Fitting a nanobody to Pseudomonas 50S ribosomal protein L7/L12

The starting design is a 114-residue nanobody that rests its three binding loops, CDR1 to CDR3, on a mostly helical face of Pseudomonas 50S ribosomal protein L7/L12. Nothing here is measured: structures and outcomes alike are computed predictions.

Target sequence: MEHPSMSTDEQEAAAYEETEFVVVLLDAGVKKTDVIKAIRESTGLGLKEAKAIVDAAPAQILTVNSMGAAVAKQNAETIKKILEEAGAKVEIR

Starting nanobody: QVQLVESGGGLVQVGGSLRLSCVVSGSISGSSVIGWYRQAPGKRREMVADITARDIPLYAGSVKGRFTISRDNAKKTSYLQMNNVKPEDTGVYYCRLRDGGEYWGQGTQVTVSS

Computed backbone of the complex, before any changes:
Amino acid sequence: MEHPSMSTDEQEAAAYEETEFVVVLLDAGVKKTDVIKAIRESTGLGLKEAKAIVDAAPAQILTVNSMGAAVAKQNAETIKKILEEAGAKVEIR
Amino acid sequence: QVQLVESGGGLVQVGGSLRLSCVVSGSISGSSVIGWYRQAPGKRREMVADITARDIPLYAGSVKGRFTISRDNAKKTSYLQMNNVKPEDTGVYYCRLRDGGEYWGQGTQVTVSS
């Protein structure tokens, strides 16, 4: 007997709030110092750590939202917007 | 040496309100993030809210619309206003500062009773 009467989309939507979202810096662009500052202000990371993320792009920006708990999608979107305003290319995965 | 002290915890009825405070002693930079995290018995510590140095708040989905985080940089203090509390909000609430390093307070107990 097939188990679920619920559609795959509904099941994925329900699980969506429980899934960790990852903010990925794809490219820091030409204003690397501005992007480093935006990362630090969004995450509280030190200069060395924020610069390492920028230098390693594409790279995950991990620490603000990943204390082992699901991150709300809107929080990830807020961080993405901040970084894009600083000139970065950003993706949420 | 950075220290964080939480206060304002206690017993609150379901649907009620409570305000937590976290005072940071020592230096904090213009890039610091202050947050509130909570841990219920038998559960992992979870994010409740963060606030950036530019006063941009981030919330866990479970508290958005009910809790408000703020910070007063002159007083080096963060506040968590908890409105319409639910039994699920019971736990120890910890203040966290991320400012190059990561610093935690000792926690303040919040107990939501029906």
């Amino acid at each position: 007997m097939e188990h679920p009467s619920m559609s795959t989309d509904e099941q994925e939507a329900a699980a969506y709030e429980e899934t960790e979202f990852v903010v990925v810096l794809l490219d820091a662009g030409v204003k690397k110092t501005d992007v480093i500052k935006a990362i630090r202000e969004s995450t509280g990371l030190g200069l060395k750590e924020a610069k390492a993320i920028v230098d390693a792009a594409p790279a995950q920006i991990l620490t603000v939202n990943s204390m082992g708990a699901a991150v709300a999608k809107q929080n990830a979107e807020t961080i993405k917007k901040i970084l894009e305003e600083a000139g970065a290319k950003v993706e949420i995965r | 040496q950075v220290q964080l002290v939480e206060s304002g915890g206690g017993l609150v009825q379901v649907g009620g309100s409570l305000r937590l405070s976290c005072v940071v002693s020592g230096s904090i930079s213009g890039s610091s993030v202050i947050g509130w995290y909570r841990q219920a018995p038998g559960k992992r510590r979870e994010m409740v809210a963060d606030i950036t140095a530019r006063d941009i708040p981030l919330y866990a989905g479970s508290v958005k619309g009910r809790f408000t985080i703020s910070r007063d940089n002159a007083k080096k203090t963060s506040y968590l206003q908890m409105n319409n509390v639910k039994p699920e909000d019971t736990g120890v609430y910890y203040c966290r500062l991320r400012d190059g390093g990561e610093y935690w307070g000792q926690g303040t107990q919040v107990t939501v009773s029906s």

Numbering runs sequentially along each chain, with no antibody scheme. The binder's S31, V33, R98 and G100 gather around target residues R40 to G44, where a helix ends, and its R54 forms a salt bridge with target E41. Binder I56, L58, Y59 and K64 meet another target helix, from Q74 to I82. Every substitution below is in the binder, and each mutant starts from the best design so far.

Binder G30 only grazes target E41, and binder T52 grazes target E41 and S42. Does G30Y with T52N make this binder stickier? No, it is predicted to be less sticky. The mutant cannot be placed reliably, so neither substitution can be singled out.

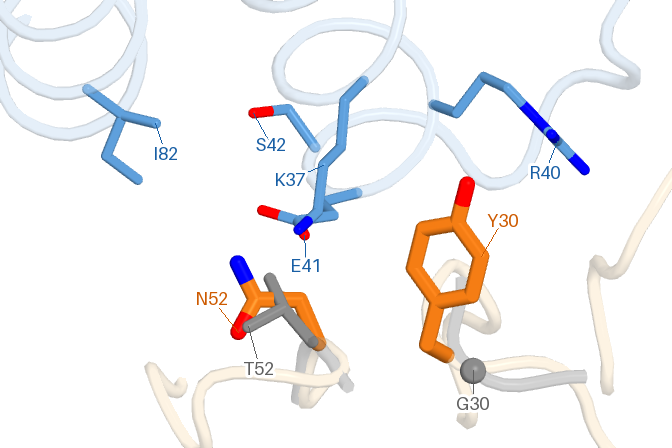
G30Y and T52N near target R40, E41 and S42, with old side chains gray, new ones orange and target residues blue. Here and below, any dashes link polar atoms that lie close in one sampled model; the description keeps to bonds found in a majority of the models.

S31, in CDR1, lies against target R40 and E41. Is binding gained or reduced with S31T? Gained, by prediction, and T31 is carried forward. It keeps both contacts and hydrogen-bonds to R40. The binder shifts, bringing its T52 against target S42 and its A53 into a backbone hydrogen bond with target E41. Threonine's extra methyl group may encourage a snugger fit while preserving the hydroxyl.

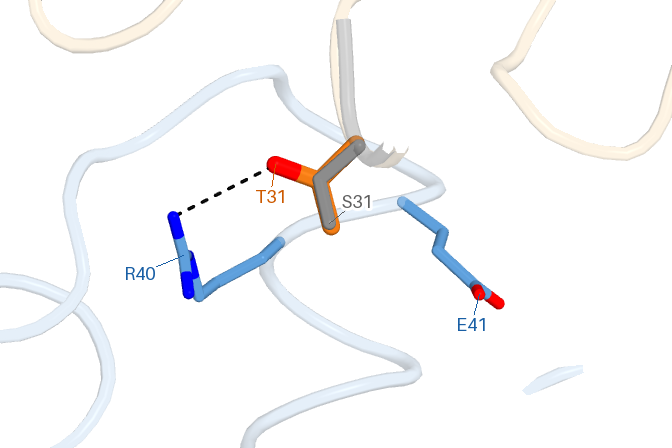
S31T beside target R40 and E41.

D55, in CDR2, has no lasting contact with the target. After D55G, does the nanobody bind more or less avidly? Less avidly, the prediction suggests. The binder moves, its T52 leaving target S42 and its A53 leaving target E41. Glycine's flexibility may unsettle these neighbors.

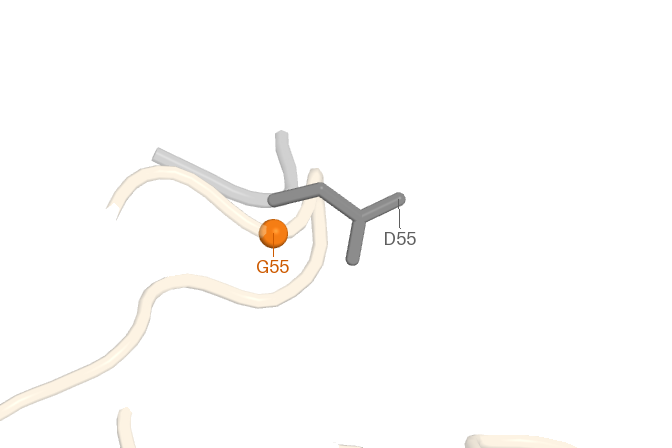
D55G, with no target residue near enough to draw.

Binder I56 touches target I82, while binder L58 nestles against target N75, T78 and I79. Would adopting I56N with L58I improve our hit? No, it is a predicted setback. N56 only brushes the helix, and I58 reaches target Q74 instead of I79. The shifted binder gains contacts, including a salt bridge from its R54 to target E85, but loses hydrogen bonds to target S66, Q74 and N75. Either substitution could spoil the hydrophobic fit.

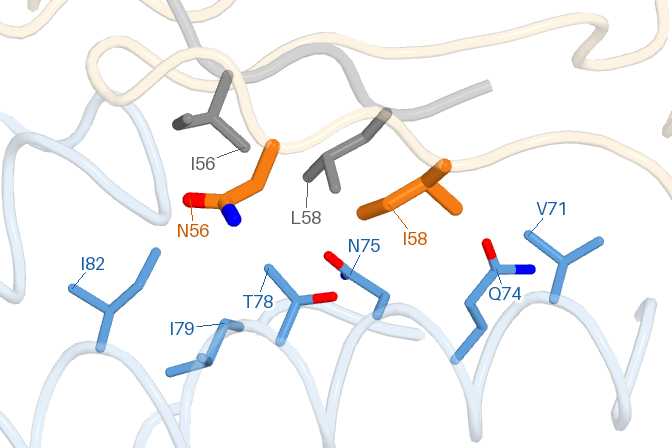
I56N and L58I along target Q74, N75, T78, I79 and I82.

Binder T52 rests on target S42, and binder D55 still has no steady partner. What does T52L with D55G do to affinity? It raises predicted affinity, and both join T31 in the best design so far. L52 still meets S42, G55 stays free, and binder D99 gains a backbone hydrogen bond with target G44. Since D55G alone is unfavorable, leucine appears responsible, perhaps by filling the space beside S42 more fully.

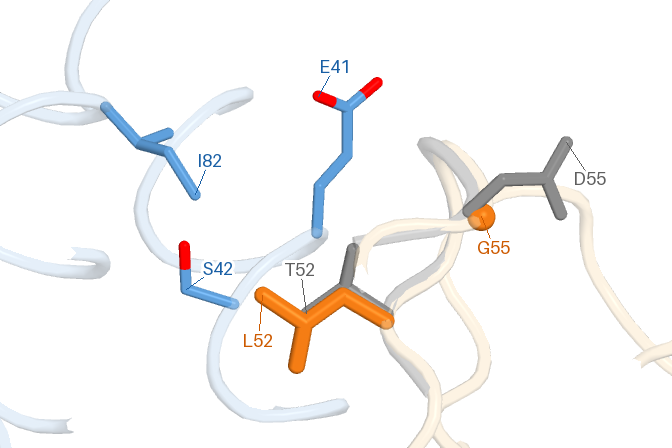
T52L and D55G with target E41, S42 and I82.

Does L52G, which removes the side chain lying on target S42, make this binder stickier? No, far less sticky in the prediction. No dependable placement emerges, which fits the idea that this position needs bulk.

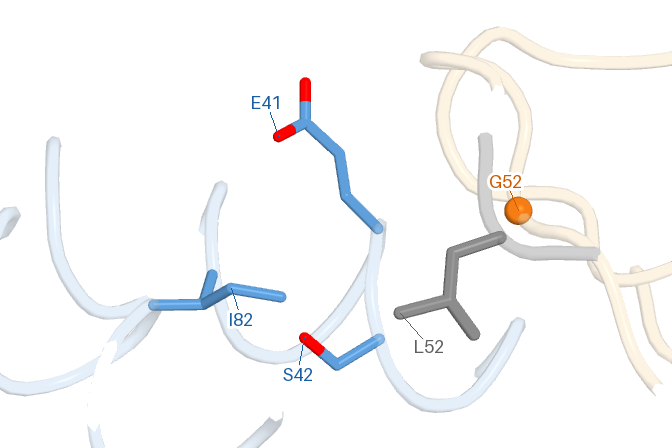
L52G overlaid on the earlier pose, near target E41, S42 and I82.

Binder L58 spans target N75, T78 and I79. Is binding gained or reduced with L58V? Predicted binding is reduced. Valine touches target Q74, N75 and T78, but seems too short to reach I79. The binder shifts, losing contacts with target E41 and I82 and a hydrogen bond to N75.

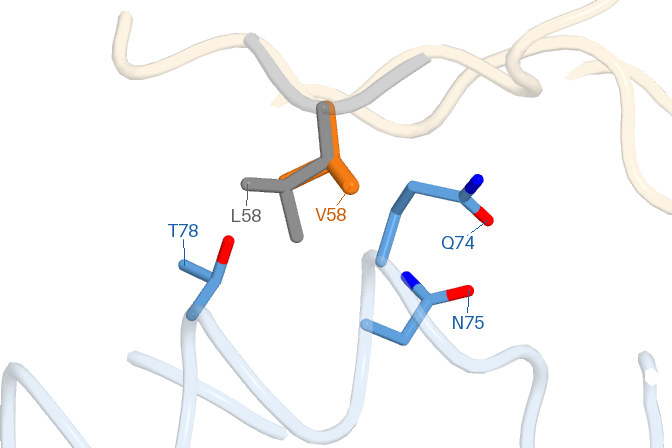
L58V by target Q74, N75 and T78, with the old binder overlaid on the new pose.

L58Q puts a polar amide in place of that same leucine. Does the nanobody then bind more or less avidly? Far less avidly, as modelled. Its position becomes uncertain, plausibly because an amide suits the hydrophobic surface around target I79 poorly.

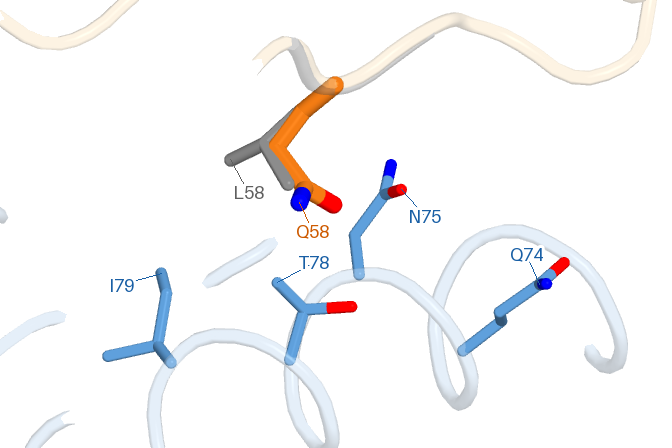
L58Q overlaid on the earlier pose, beside target N75, T78 and I79.

In CDR1, T31 contacts target R40 and E41, and V33 contacts target T43 and G44. Would switching to T31Q with V33Y improve our hit? No, a large setback is predicted, with no convincing bound arrangement. The larger side chains may crowd the helix end, though their effects cannot be separated.

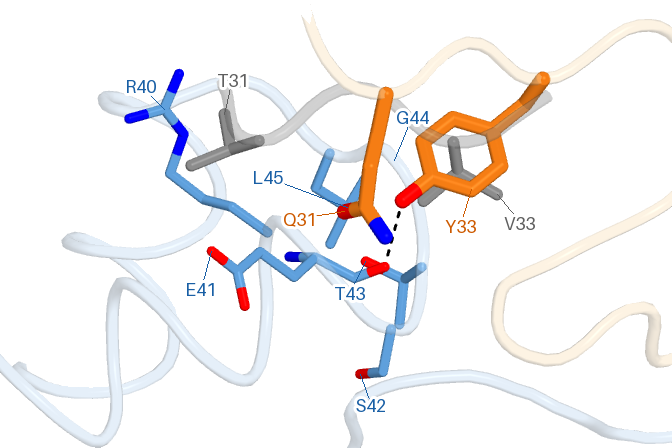
T31Q and V33Y around target R40 to L45.

Binder Y59 hydrogen-bonds through its backbone to target N75, and binder R98 leans on target G44. What does Y59V with R98V do to affinity? It sharply reduces predicted affinity. Both valines preserve those interactions, so the contacts do not explain the drop.

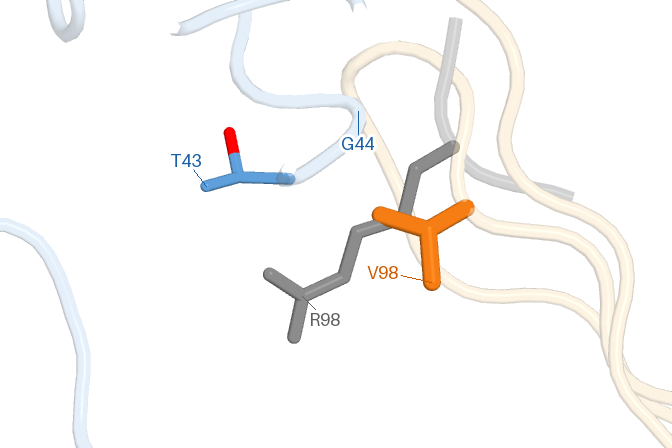
R98V beside target T43 and G44.

G100, in CDR3, shares a backbone hydrogen bond with target G44. Does G100N make this binder stickier? No, it is predicted to be about equally sticky, and G100 stays. Asparagine keeps the bond and reaches target G46, but binder V33, R98 and D99 lose their hold on G44. The gain and losses may cancel.

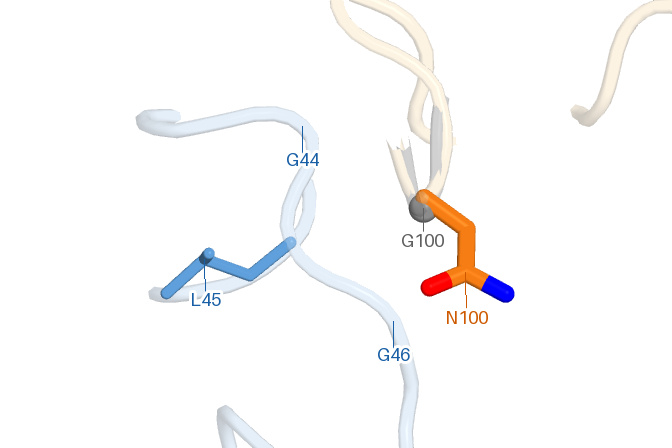
G100N next to target G44, L45 and G46.

Is binding gained or reduced with L58G, which removes the side chain facing target N75, T78 and I79? Greatly reduced, by prediction. The binder finds no clear seat, suggesting that leucine helps anchor it to this helix.

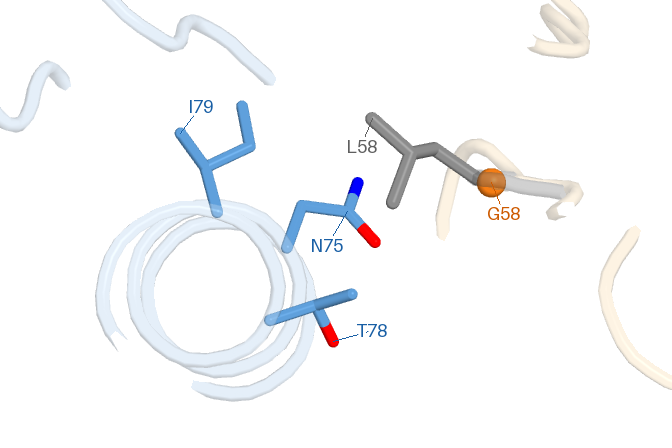
L58G overlaid on the earlier pose, facing target N75, T78 and I79.

Binder T31 meets target R40 and E41, while binder A53 touches E41 and bonds to its backbone. After T31S with A53F, does the nanobody bind more or less avidly? Less avidly, it seems from the prediction. S31 retains only R40, and F53 has no stable contact. Binder R54 and L58 also slip off target E41 and I79, respectively. The missing methyl, the bulky ring or both could be responsible.

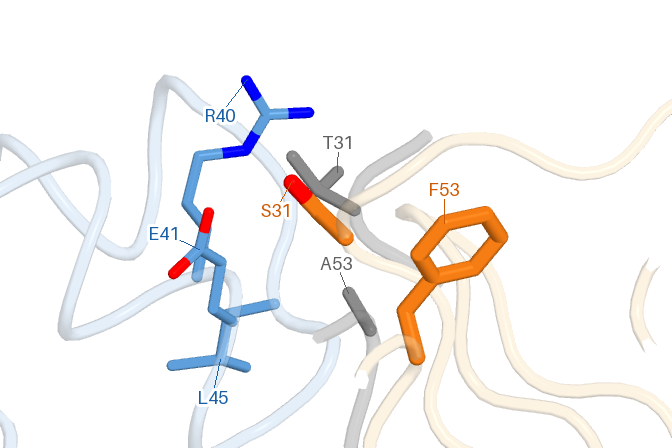
T31S and A53F near target R40, E41 and L45.

Binder R54 lies along target E41. Would taking the R54V mutant improve our hit? No, it is a major predicted setback, and its placement is unreliable. A long, positive side chain probably suits this acidic neighborhood better than a short, neutral one.

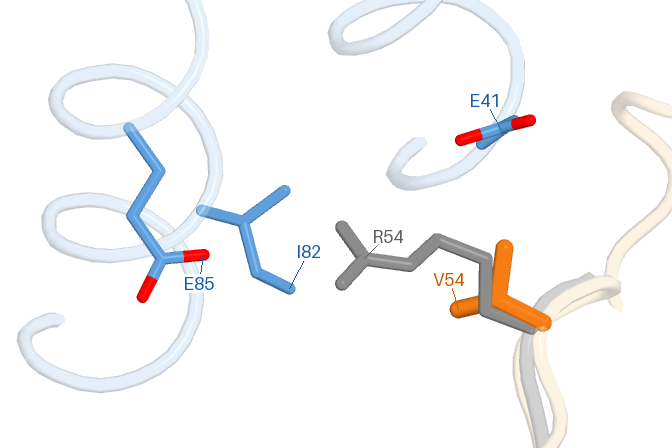
R54V overlaid on the earlier pose, with target E41, I82 and E85.

L58D swaps the leucine on target N75, T78 and I79 for aspartate. What does that do to affinity? Computed affinity falls steeply. D58 keeps only N75, and as the binder shifts, its V33, R54 and I56 lose contacts too. Burying a charge here is probably costly.

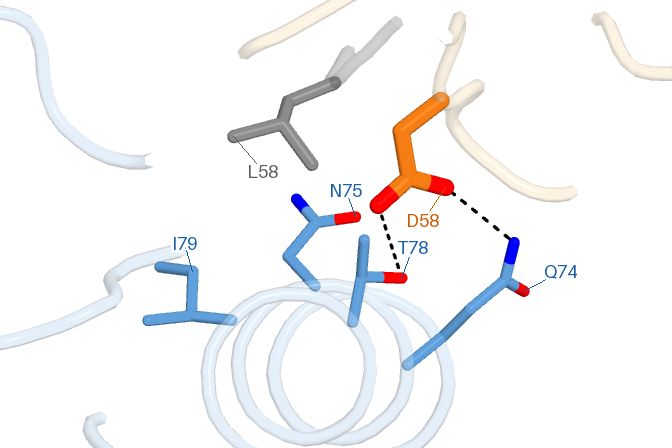
L58D beside target Q74, N75, T78 and I79.

Binder Y59 bonds to target N75, and binder R98 adjoins target G44. Does Y59H with R98P make this binder stickier? No, it is expected to be far less sticky, and no trustworthy pose appears. Proline may distort CDR3, but histidine could also contribute.

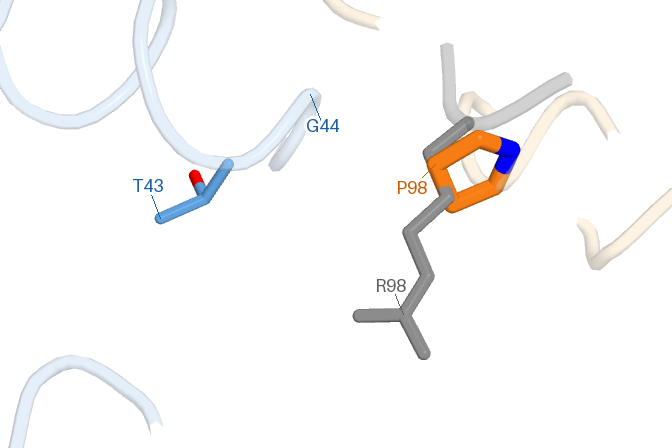
R98P overlaid on the earlier pose, near target T43 and G44.

Is binding gained or reduced with R98S alone, replacing the arginine beside target G44? Predicted binding is greatly reduced. Serine still touches G44, although the binder shifts. Contacts offer little explanation, but arginine's length or charge may matter, consistent with the valine and proline mutants.

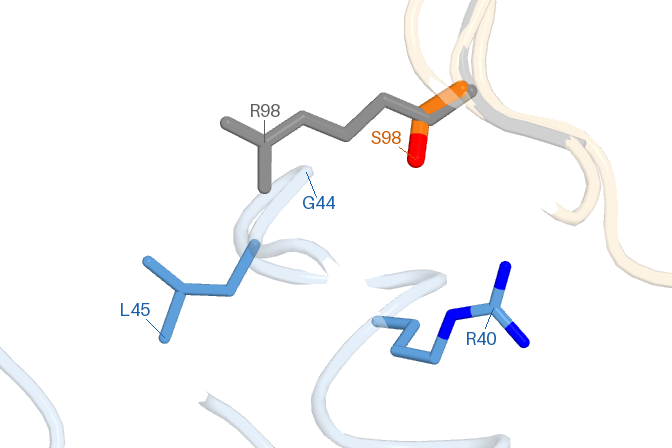
R98S near target R40, G44 and L45, with the old binder overlaid on the new pose.

The best design overall carries S31T, T52L and D55G. It is predicted to bind far better than the start, with a confidently modelled interface.

Final nanobody: QVQLVESGGGLVQVGGSLRLSCVVSGSISGTSVIGWYRQAPGKRREMVADILARGIPLYAGSVKGRFTISRDNAKKTSYLQMNNVKPEDTGVYYCRLRDGGEYWGQGTQVTVSS

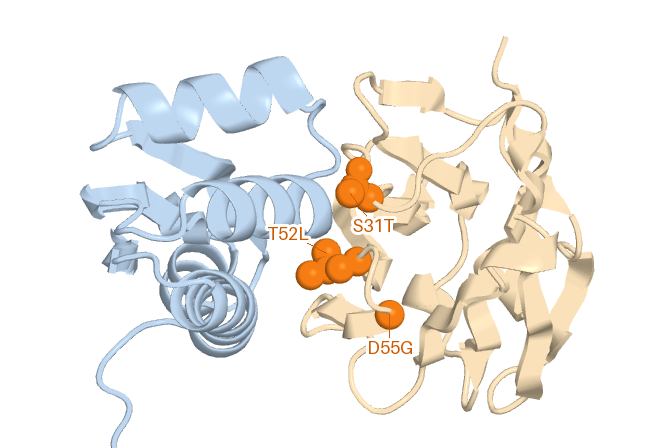
The final complex, with the target pale blue, the binder pale orange and the changed side chains as orange spheres.

The predictions favor a binder that holds both helices. Around target R40 to S42, they prefer threonine at binder position 31, a bulky leucine at 52 and a long, positive arginine at 54. Against target N75, T78 and I79, they favor leucine at binder position 58, supported by the binder's hydrophobic I56 and hydrogen bonds from its Y59 backbone and K64. At target G44, the favored design keeps binder R98 and backbone bonds from D99 and G100.

They argue against shorter, polar or charged replacements at binder position 58, glycine at 52, losing either R54 or R98, and D55G without L52. Aromatic rings at 33 and 53 also look risky, though that evidence comes only from paired substitutions.